# Shaping a minibinder against Drosophila C3G

An arginine sits among aromatic rings on one helix of the target, guanine nucleotide-releasing factor 2 (C3G) from Drosophila melanogaster. Its neighbour is a tryptophan, and a phenylalanine and a tyrosine lie about a turn to either side.

Target sequence: KSLEIAEQMTLLDAELFTKIEIPEVLLFAKDQCEEKSPNLNKFTEHFNKMSYWARSKILRLQDAKEREKHVNKFIKIMKHLRKMNNYNSYLALLSALDSGPIRRLEWQKGITEEVRSFCALIDSSSSFRAYRQALAETNPPCIPYIGLILQDLTFVHVGNQDYLSKGVINFSKRWQQYNIIDNMKRFKKCAYPFRRNERIIRFFDNFKDFMGEEEMWQISEKIKPR

Starting minibinder, 102 residues: SPEIQDALERLRQAIDKLEEALRELSKDPNDEAIYLLKWAIEILDQAIQRLQNGDPEAIRLLKLALEWIEIALEFDPNDERIKKLADELERIADELSRILKQ

Modelled complex:
């Protein structure tokens, strides 16, 4: 069941990821204008909705044992997502488990250790070295973490002049942009071989009724005061 | 080399045609495709300079220009002139790859 859920999350992510046009990504990295990147917006919005849905699902449960049961189910799903190279949904769920309102709750040592282990993959120290090494070893199909693609393109744009001097093009800038885009294009072209389950897909495509940040903190503080 | 001189002339003709296509798109509300085409033209100019000096990097620059043209086409896919020019540039890149590989 956790495997089927991971497969369907991945099919939906792949559908949204494939619709992203390359100019949208370049434009967003240049000026962060959401009006010119509608498909990218849908993809990043889905990432955020998934993360907030997971947080809400856990926090609505008043019984601590039920909360642990659901966290363990999310961990199983995340292990499947990692094996099928869906880094984007993996990180969406990880961001939920590592969020302040969730992380501060007292969890079994085993759960705390697994979440810490998962966080090692996306550790931002050394410019996400662990993630970049994992991605470099990854063969398609894959859904990469879109946030890092956007960050890399933004850094290339801001940190490099278009020209080194009058009439001399900065080819290093253009090569860096191309390499990032080329890698994204490679992953956009490769399909996952999973069979679609419309009931599950519609559930994830219609995330609704999740808590706001202040409500999550209030509930978290009721569960564990201070 | 007569083969390299032929390639240089064809590249110059392709650049002229790209600039003509760009002028017709000048009032296009889609400024991003225009930027990508301008990048490609600049890369092609540098490819010509490198080719004149026998620099094999010219082939990589030509292929880079082709990739940026293809990206611009994804934004405005119905421009047959640019599609035909991309095909011509690909043929030139293939020919140069054979010549310079020797």
């Amino acid at each position: 069941k956790s495997l089927e859920i991971a497969e369907q999350m991945t099919l939906l992510d792949a559908e949204l990821f494939t619709k992203i046009e390359i100019p949208e990504v370049l434009l967003f990295a240049k000026d962060q204008c959401e009006e010119k990147s509608p498909n990218l917006n849908k993809f990043t919005e889905h990432f955020n909705k998934m993360s907030y849905w997971a947080r809400s699902k856990i926090l609505r449960l008043q019984d601590a044992k039920e909360r642990e049961k659901h966290v363990n189910k999310f961990i199983k799903i995340m292990k499947h997502l990692r094996k099928m190279n869906n880094y984007n949904s993996y990180l969406a769920l990880l961001s939920a488990l590592d969020s302040g309102p969730i992380r501060r709750l007292e969890w079994q040592k085993g759960i705390t250790e697994e979440v810490r282990s998962f966080c090692a993959l996306i550790d931002s120290s050394s410019s996400f070295r662990a993630y970049r090494q994992a991605l470099a070893e990854t063969n398609p199909p894959c859904i990469p973490y879109i946030g890092l693609i956007l960050q890399d393109l933004t850094f290339v744009h801001v940190g490099n002049q278009d020209y080194l001097s009058k009439g001399v093009i900065n080819f290093s800038k253009r090569w860096q942009q191309y390499n990032i885009i080329d890698n994204m294009k490679r992953f956009k072209k490769c399909a996952y071989p999973f069979r679609r389950n419309e009931r599950i897909i519609r559930f994830f495509d219609n995330f609704k009724d999740f808590m706001g940040e202040e409500e999550m903190w209030q509930i978290s503080e009721k569960i564990k005061p201070r | 080399s007569p083969e390299i001189q032929d390639a240089l002339e064809r590249l110059r003709q392709a650049i002229d045609k790209l600039e003509e296509a760009l002028r017709e798109l000048s009032k296009d509300p889609n400024d991003e495709a225009i930027y990508l085409l301008k990048w490609a033209i600049e890369i092609l100019d540098q490819a010509i300079q490198r080719l004149q000096n026998g620099d094999p990097e010219a082939i990589r620059l030509l292929k880079l220009a082709l990739e940026w043209i293809e990206i611009a086409l994804e934004f405005d896919p119905n421009d047959e002139r640019i599609k035909k020019l991309a095909d011509e540039l690909e043929r030139i890149a293939d020919e140069l790859s054979r010549i310079l590989k020797q």

That arginine is the target's R174. All structures and binding outcomes here are computed, not measured.

## Y35E and W39F

The first variant changes two aromatic residues on binder helix 2. Their original contacts are unknown, because the starting design cannot be placed reliably on the target. Following Y35E and W39F, the complex shows improved predicted binding, and this becomes the working design.

F39 lies against the target's I169, F171 and R174, while E35 hydrogen-bonds to target Y163 despite the nearby negative charge of D162. A phenyl ring plausibly suits this largely nonpolar patch, but either mutation could be responsible.

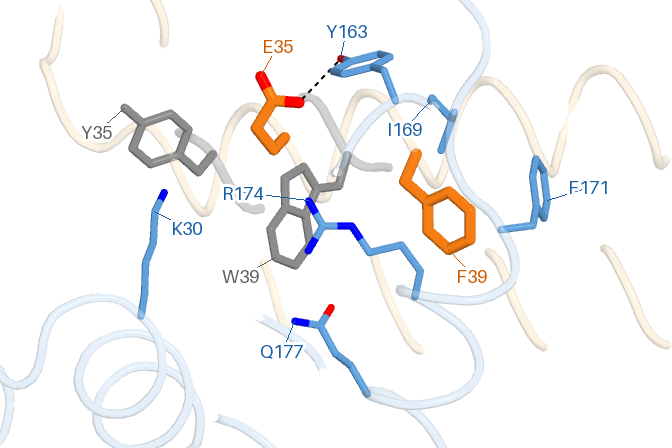
Y35E and W39F near target Y163, I169, F171 and R174, with old side chains gray, new ones orange and target residues blue. The close-ups each come from a single predicted structure, whose polar contacts are dashed; only those that persist from model to model count as bonds in the text.

## F39W and E67L

F39 touches target I169, F171 and R174, and E67, on helix 3, meets Y178 and forms a salt bridge with K185. Built from the working design, the F39W and E67L variant is predicted to bind about equally well, and is not kept.

The binder shifts. W39 lacks the F171 contact and L67 retains only Y178, but binder L64 gains R174 and W68 trades Y178 for L26. Gains and losses may roughly cancel.

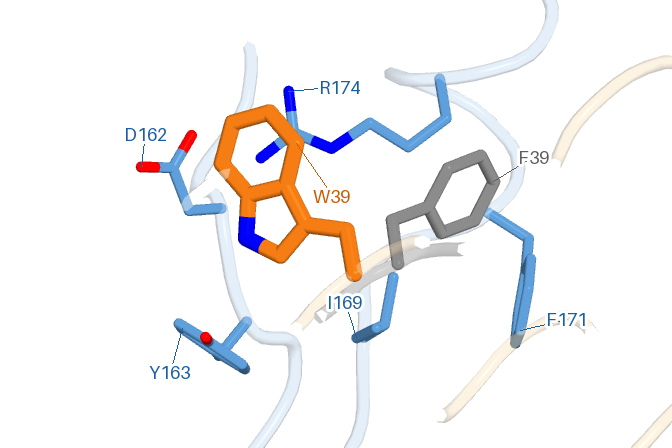
F39W beside target I169, F171 and R174.

## I71L and E74I

On binder helix 3, I71 rests against target I22 and I181, and E74 against I22 and P23. For I71L with E74I, the computed call is weakened binding, so the working design stays.

No reliable placement remains to inspect. Altered branching at 71 or the loss of charge at 74 could each disturb the fit.

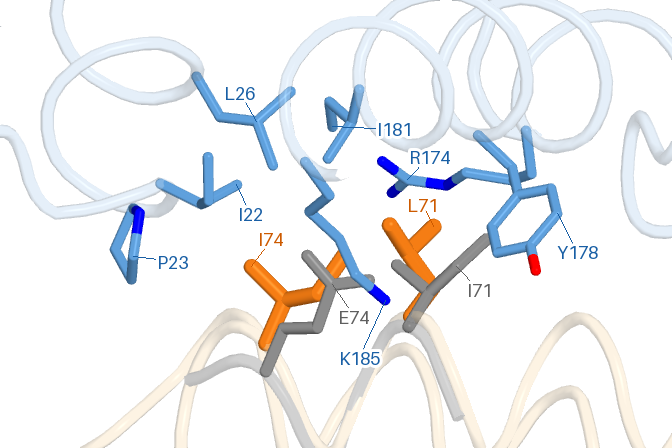
I71L and E74I near target I22, P23, I181 and K185, with the old binder laid onto the new pose.

## A7K

A7, on binder helix 1, makes no lasting contact with the target. With A7K, predicted affinity rises, and the mutation is carried forward.

K7 makes no lasting contact either. Elsewhere, binder E70 gains a salt bridge to target K185, E35 is no longer close to D162, and E74 leaves I22. Better charge pairing may help, though the contacts do not explain how the lysine brings it about.

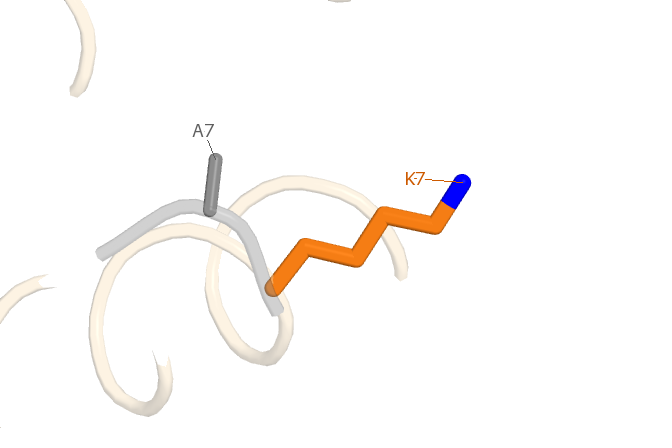
A7K, with the old binder laid onto the new pose and no target residue close enough to draw.

## A14R and F39W

Binder A14, on helix 1, has no regular target partner, whereas F39 lies against I169, F171 and R174. According to the prediction, A14R and F39W make the binder worse at holding the target, and both are dropped.

R14 finds no partner, and W39 keeps I169 and R174 but misses F171. Some contacts appear elsewhere, but binder E42 also leaves F171, W68 leaves Y178, and E35 loses its hydrogen bond. The larger ring may unsettle helix 2.

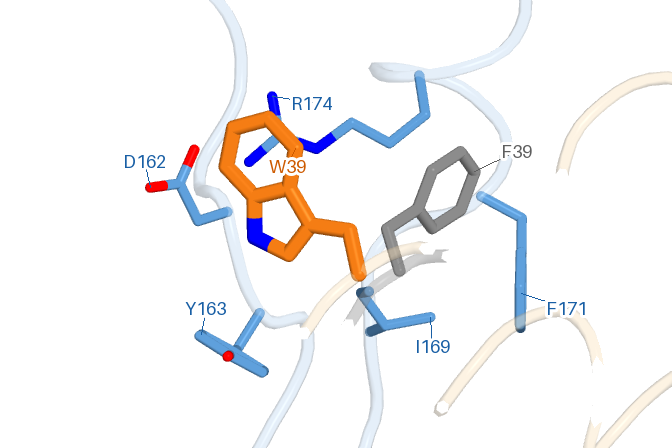
F39W with target D162, Y163, I169, F171 and R174.

## D16E and F39W

Here the same replacement of F39, on its I169, F171 and R174 patch, accompanies a change at D16, a helix 1 residue outside the interface. Following D16E and F39W, modelled binding is slightly impaired, and the working design stands.

E16 stays out of contact. W39 keeps the whole patch and adds target N170, while binder E32 pairs with R174 and K63 hydrogen-bonds to Y178. These added contacts leave the small decline unexplained.

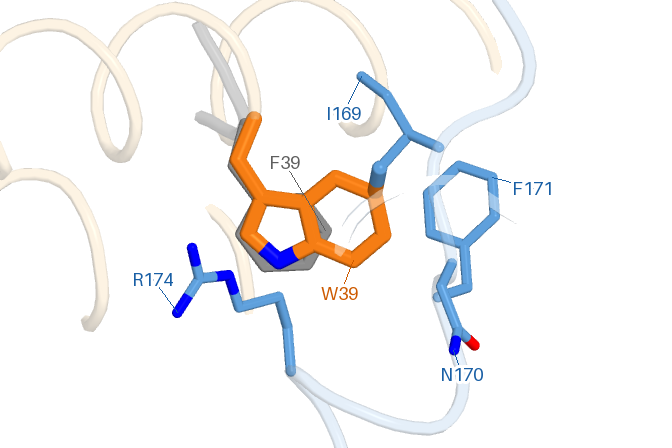
F39W alongside target I169, N170, F171 and R174.

## E9R and R12K

Neither E9 nor R12, both on binder helix 1, consistently touches the target. The E9R and R12K variant is predicted to be neither appreciably stronger nor weaker than the working design, and is set aside.

The new residues also stay clear, although binder Q46 loses its contact with F171. This part of helix 1 seems to tolerate a charge reversal.

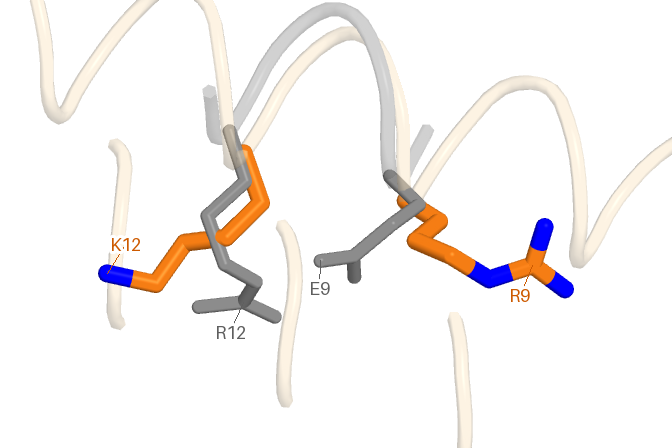
E9R and R12K, with no target residue near enough to draw.

## K17Q and I43M

Binder K17 lies outside the interface on helix 1, and I43, on helix 2, touches target F171. For K17Q with I43M, the computed call is greatly weakened binding, and the variant is not adopted.

The binder can no longer be placed with confidence. Replacing a branched side chain with flexible methionine might loosen the packing at F171, but an effect of K17Q cannot be excluded.

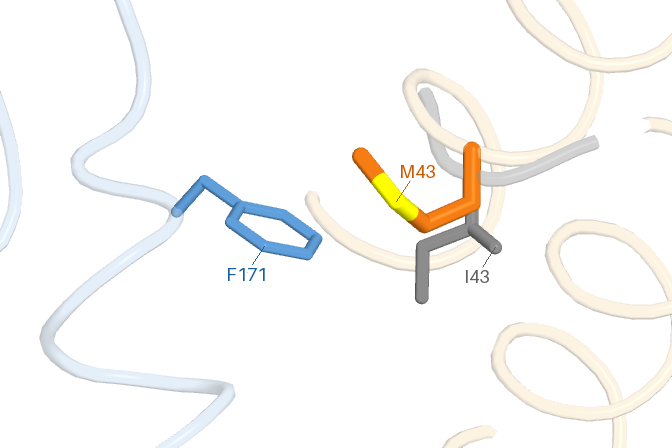
I43M beside target F171.

## F39W and N78R

F39 still contacts target I169, F171 and R174, while N78 sits in a binder loop with no regular partner. When the binder is modified through F39W and N78R, its predicted affinity falls, so neither is kept.

R78 makes no lasting contact, and W39 touches only R174. Binder E42 and I43 both leave F171, and E35 loses Y163 and approaches D162, though it gains a salt bridge with K30. Uncovering F171 is one plausible cost.

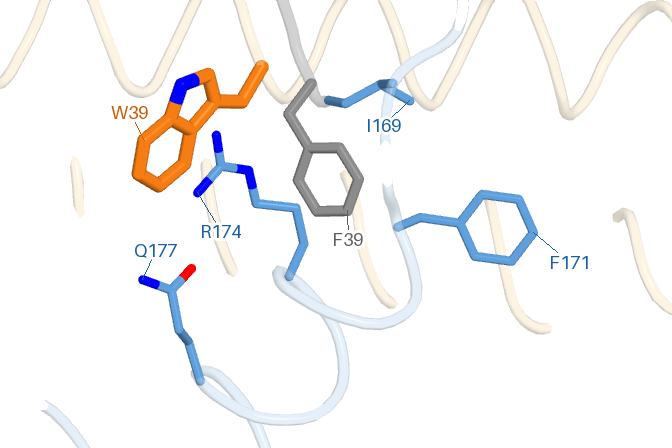
F39W near target I169, F171, R174 and Q177.

## K17Q, F39W and I43M

This variant changes the noncontacting K17 together with F39, on target I169, F171 and R174, and I43, on F171. According to the prediction, K17Q, F39W and I43M make the binder better at holding the target. All three enter the working design.

Q17 stays out of contact, W39 rests on R174 alone, and M43 spans F171 and R174; E35 loses its hydrogen bond to Y163. Only F39W separates this variant from the much poorer K17Q and I43M pair, so tryptophan helps in this background. Positions 39 and 43 are a helical turn apart, and methionine may cover F171 where tryptophan does not. The contribution of K17Q remains unresolved.

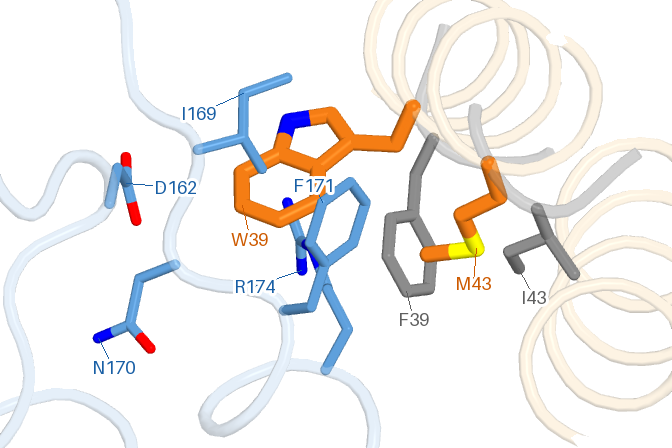
F39W and I43M with target I169, N170, F171 and R174.

## E67L

In the new working design, binder E67 lies against target Y178, without its earlier salt bridge. Following E67L alone, the complex shows severely impaired predicted binding, and glutamate stays.

There is no trustworthy pose to examine. Leucine might seem a natural partner for a tyrosine ring, but the carboxylate may better suit a partly exposed position near the positive K185.

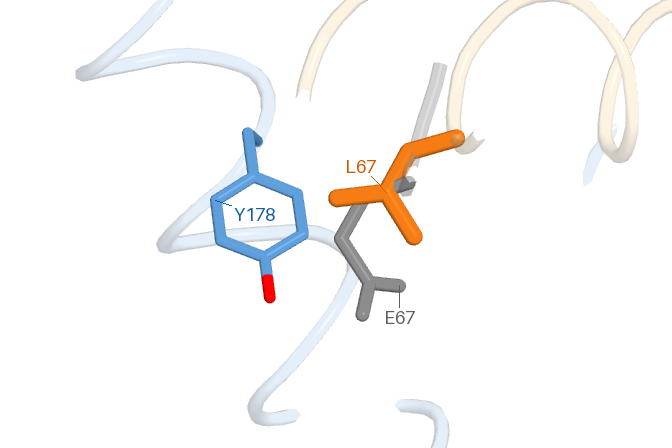
E67L beside target Y178.

## E67L and L85F

The mutation of E67, which touches target Y178, now comes with one at L85, a noncontacting residue on binder helix 4. Built from the working design, the E67L and L85F variant is predicted to be the weaker binder and is discarded.

L67 reaches Y178, I181 and K185, and binder E35 and W39 hydrogen-bond to Y163, but W68 loses L26. F85 has no target partner, so it may soften the cost of E67L through the binder's own packing.

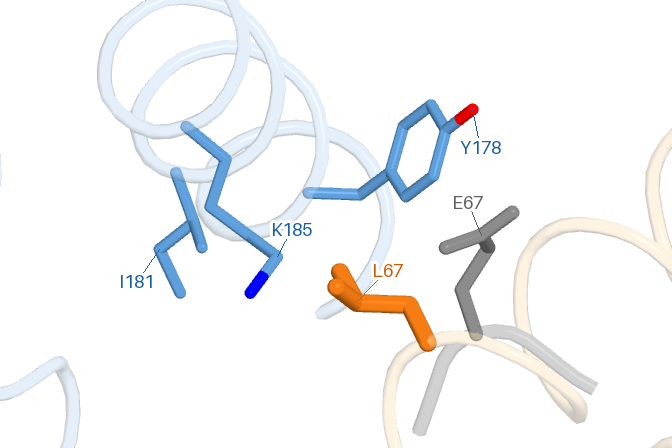
E67L among target Y178, I181 and K185.

## A14R

Binder A14, outside the interface, is now changed by itself. With A14R, predicted affinity holds about steady, and alanine is retained.

R14 stays clear of the target, while binder E74 picks up I22. This suggests that F39W caused the loss when the two were paired, although the background has since changed.

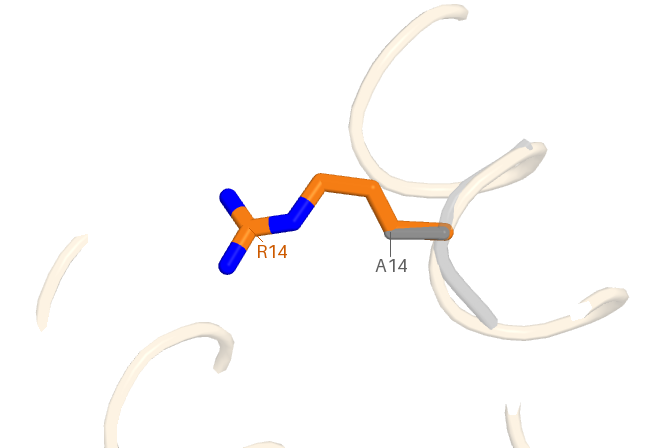
A14R, with no target residue within drawing distance.

## E20K and E67L

E20, on binder helix 1, has no consistent target contact, and E67 rests on Y178. According to the prediction, E20K and E67L make the binder far worse at holding the target, and neither is kept.

No dependable pose emerges. E67L alone behaves similarly, so it probably suffices to explain the loss.

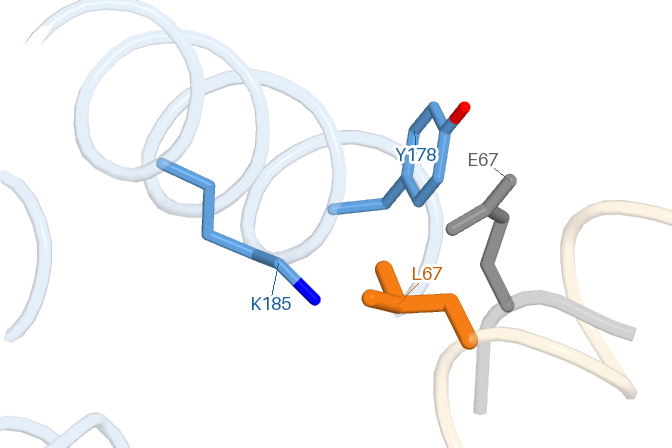
E67L near target Y178 and K185.

## What this target wants from a binder

The best design overall comes from the K17Q, F39W and I43M variant: SPEIQDKLERLRQAIDQLEEALRELSKDPNDEAIELLKWAIEMLDQAIQRLQNGDPEAIRLLKLALEWIEIALEFDPNDERIKKLADELERIADELSRILKQ

It differs from the start by A7K, K17Q, Y35E and I43M, with position 39 back at tryptophan. Its predicted binding is far better than the start's, and the modelled interface is moderately confident.

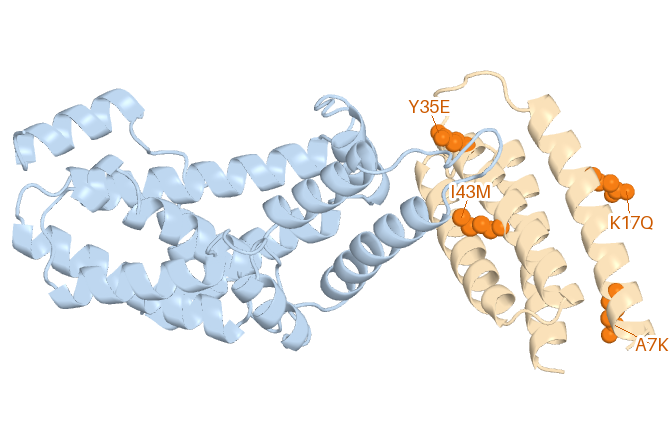
The whole final complex, with the target pale blue, the binder pale orange and side chains that differ from the start as orange spheres.

The predictions favor large nonpolar side chains from helices 2 and 3 around target R174 and its aromatic neighbours. On helix 2, W39 and M43 cover R174, M43 and Q46 meet F171, and E42 touches I169. On helix 3, R60 and L64 lie against W175, and L64, E67 and W68 against Y178. W68 also hydrogen-bonds to the backbone of R174, and F75 covers P23, L26 and L27. Salt bridges join binder E32 to K30 and E74 to K185, although E35 and E74 remain near the target's acidic D162 and E21. Many of these binder positions are never varied, so their roles rest on the modelled structure alone.

The predictions also favor treating 39 and 43 as a pair: phenylalanine with isoleucine or, better, tryptophan with methionine, tested only alongside Q17. They favor lysine at 7 and glutamate at 67, and disfavor leucine at 67 and the combination of I71L with E74I. Extra hydrophobicity or extra contacts alone do not reliably improve predicted binding.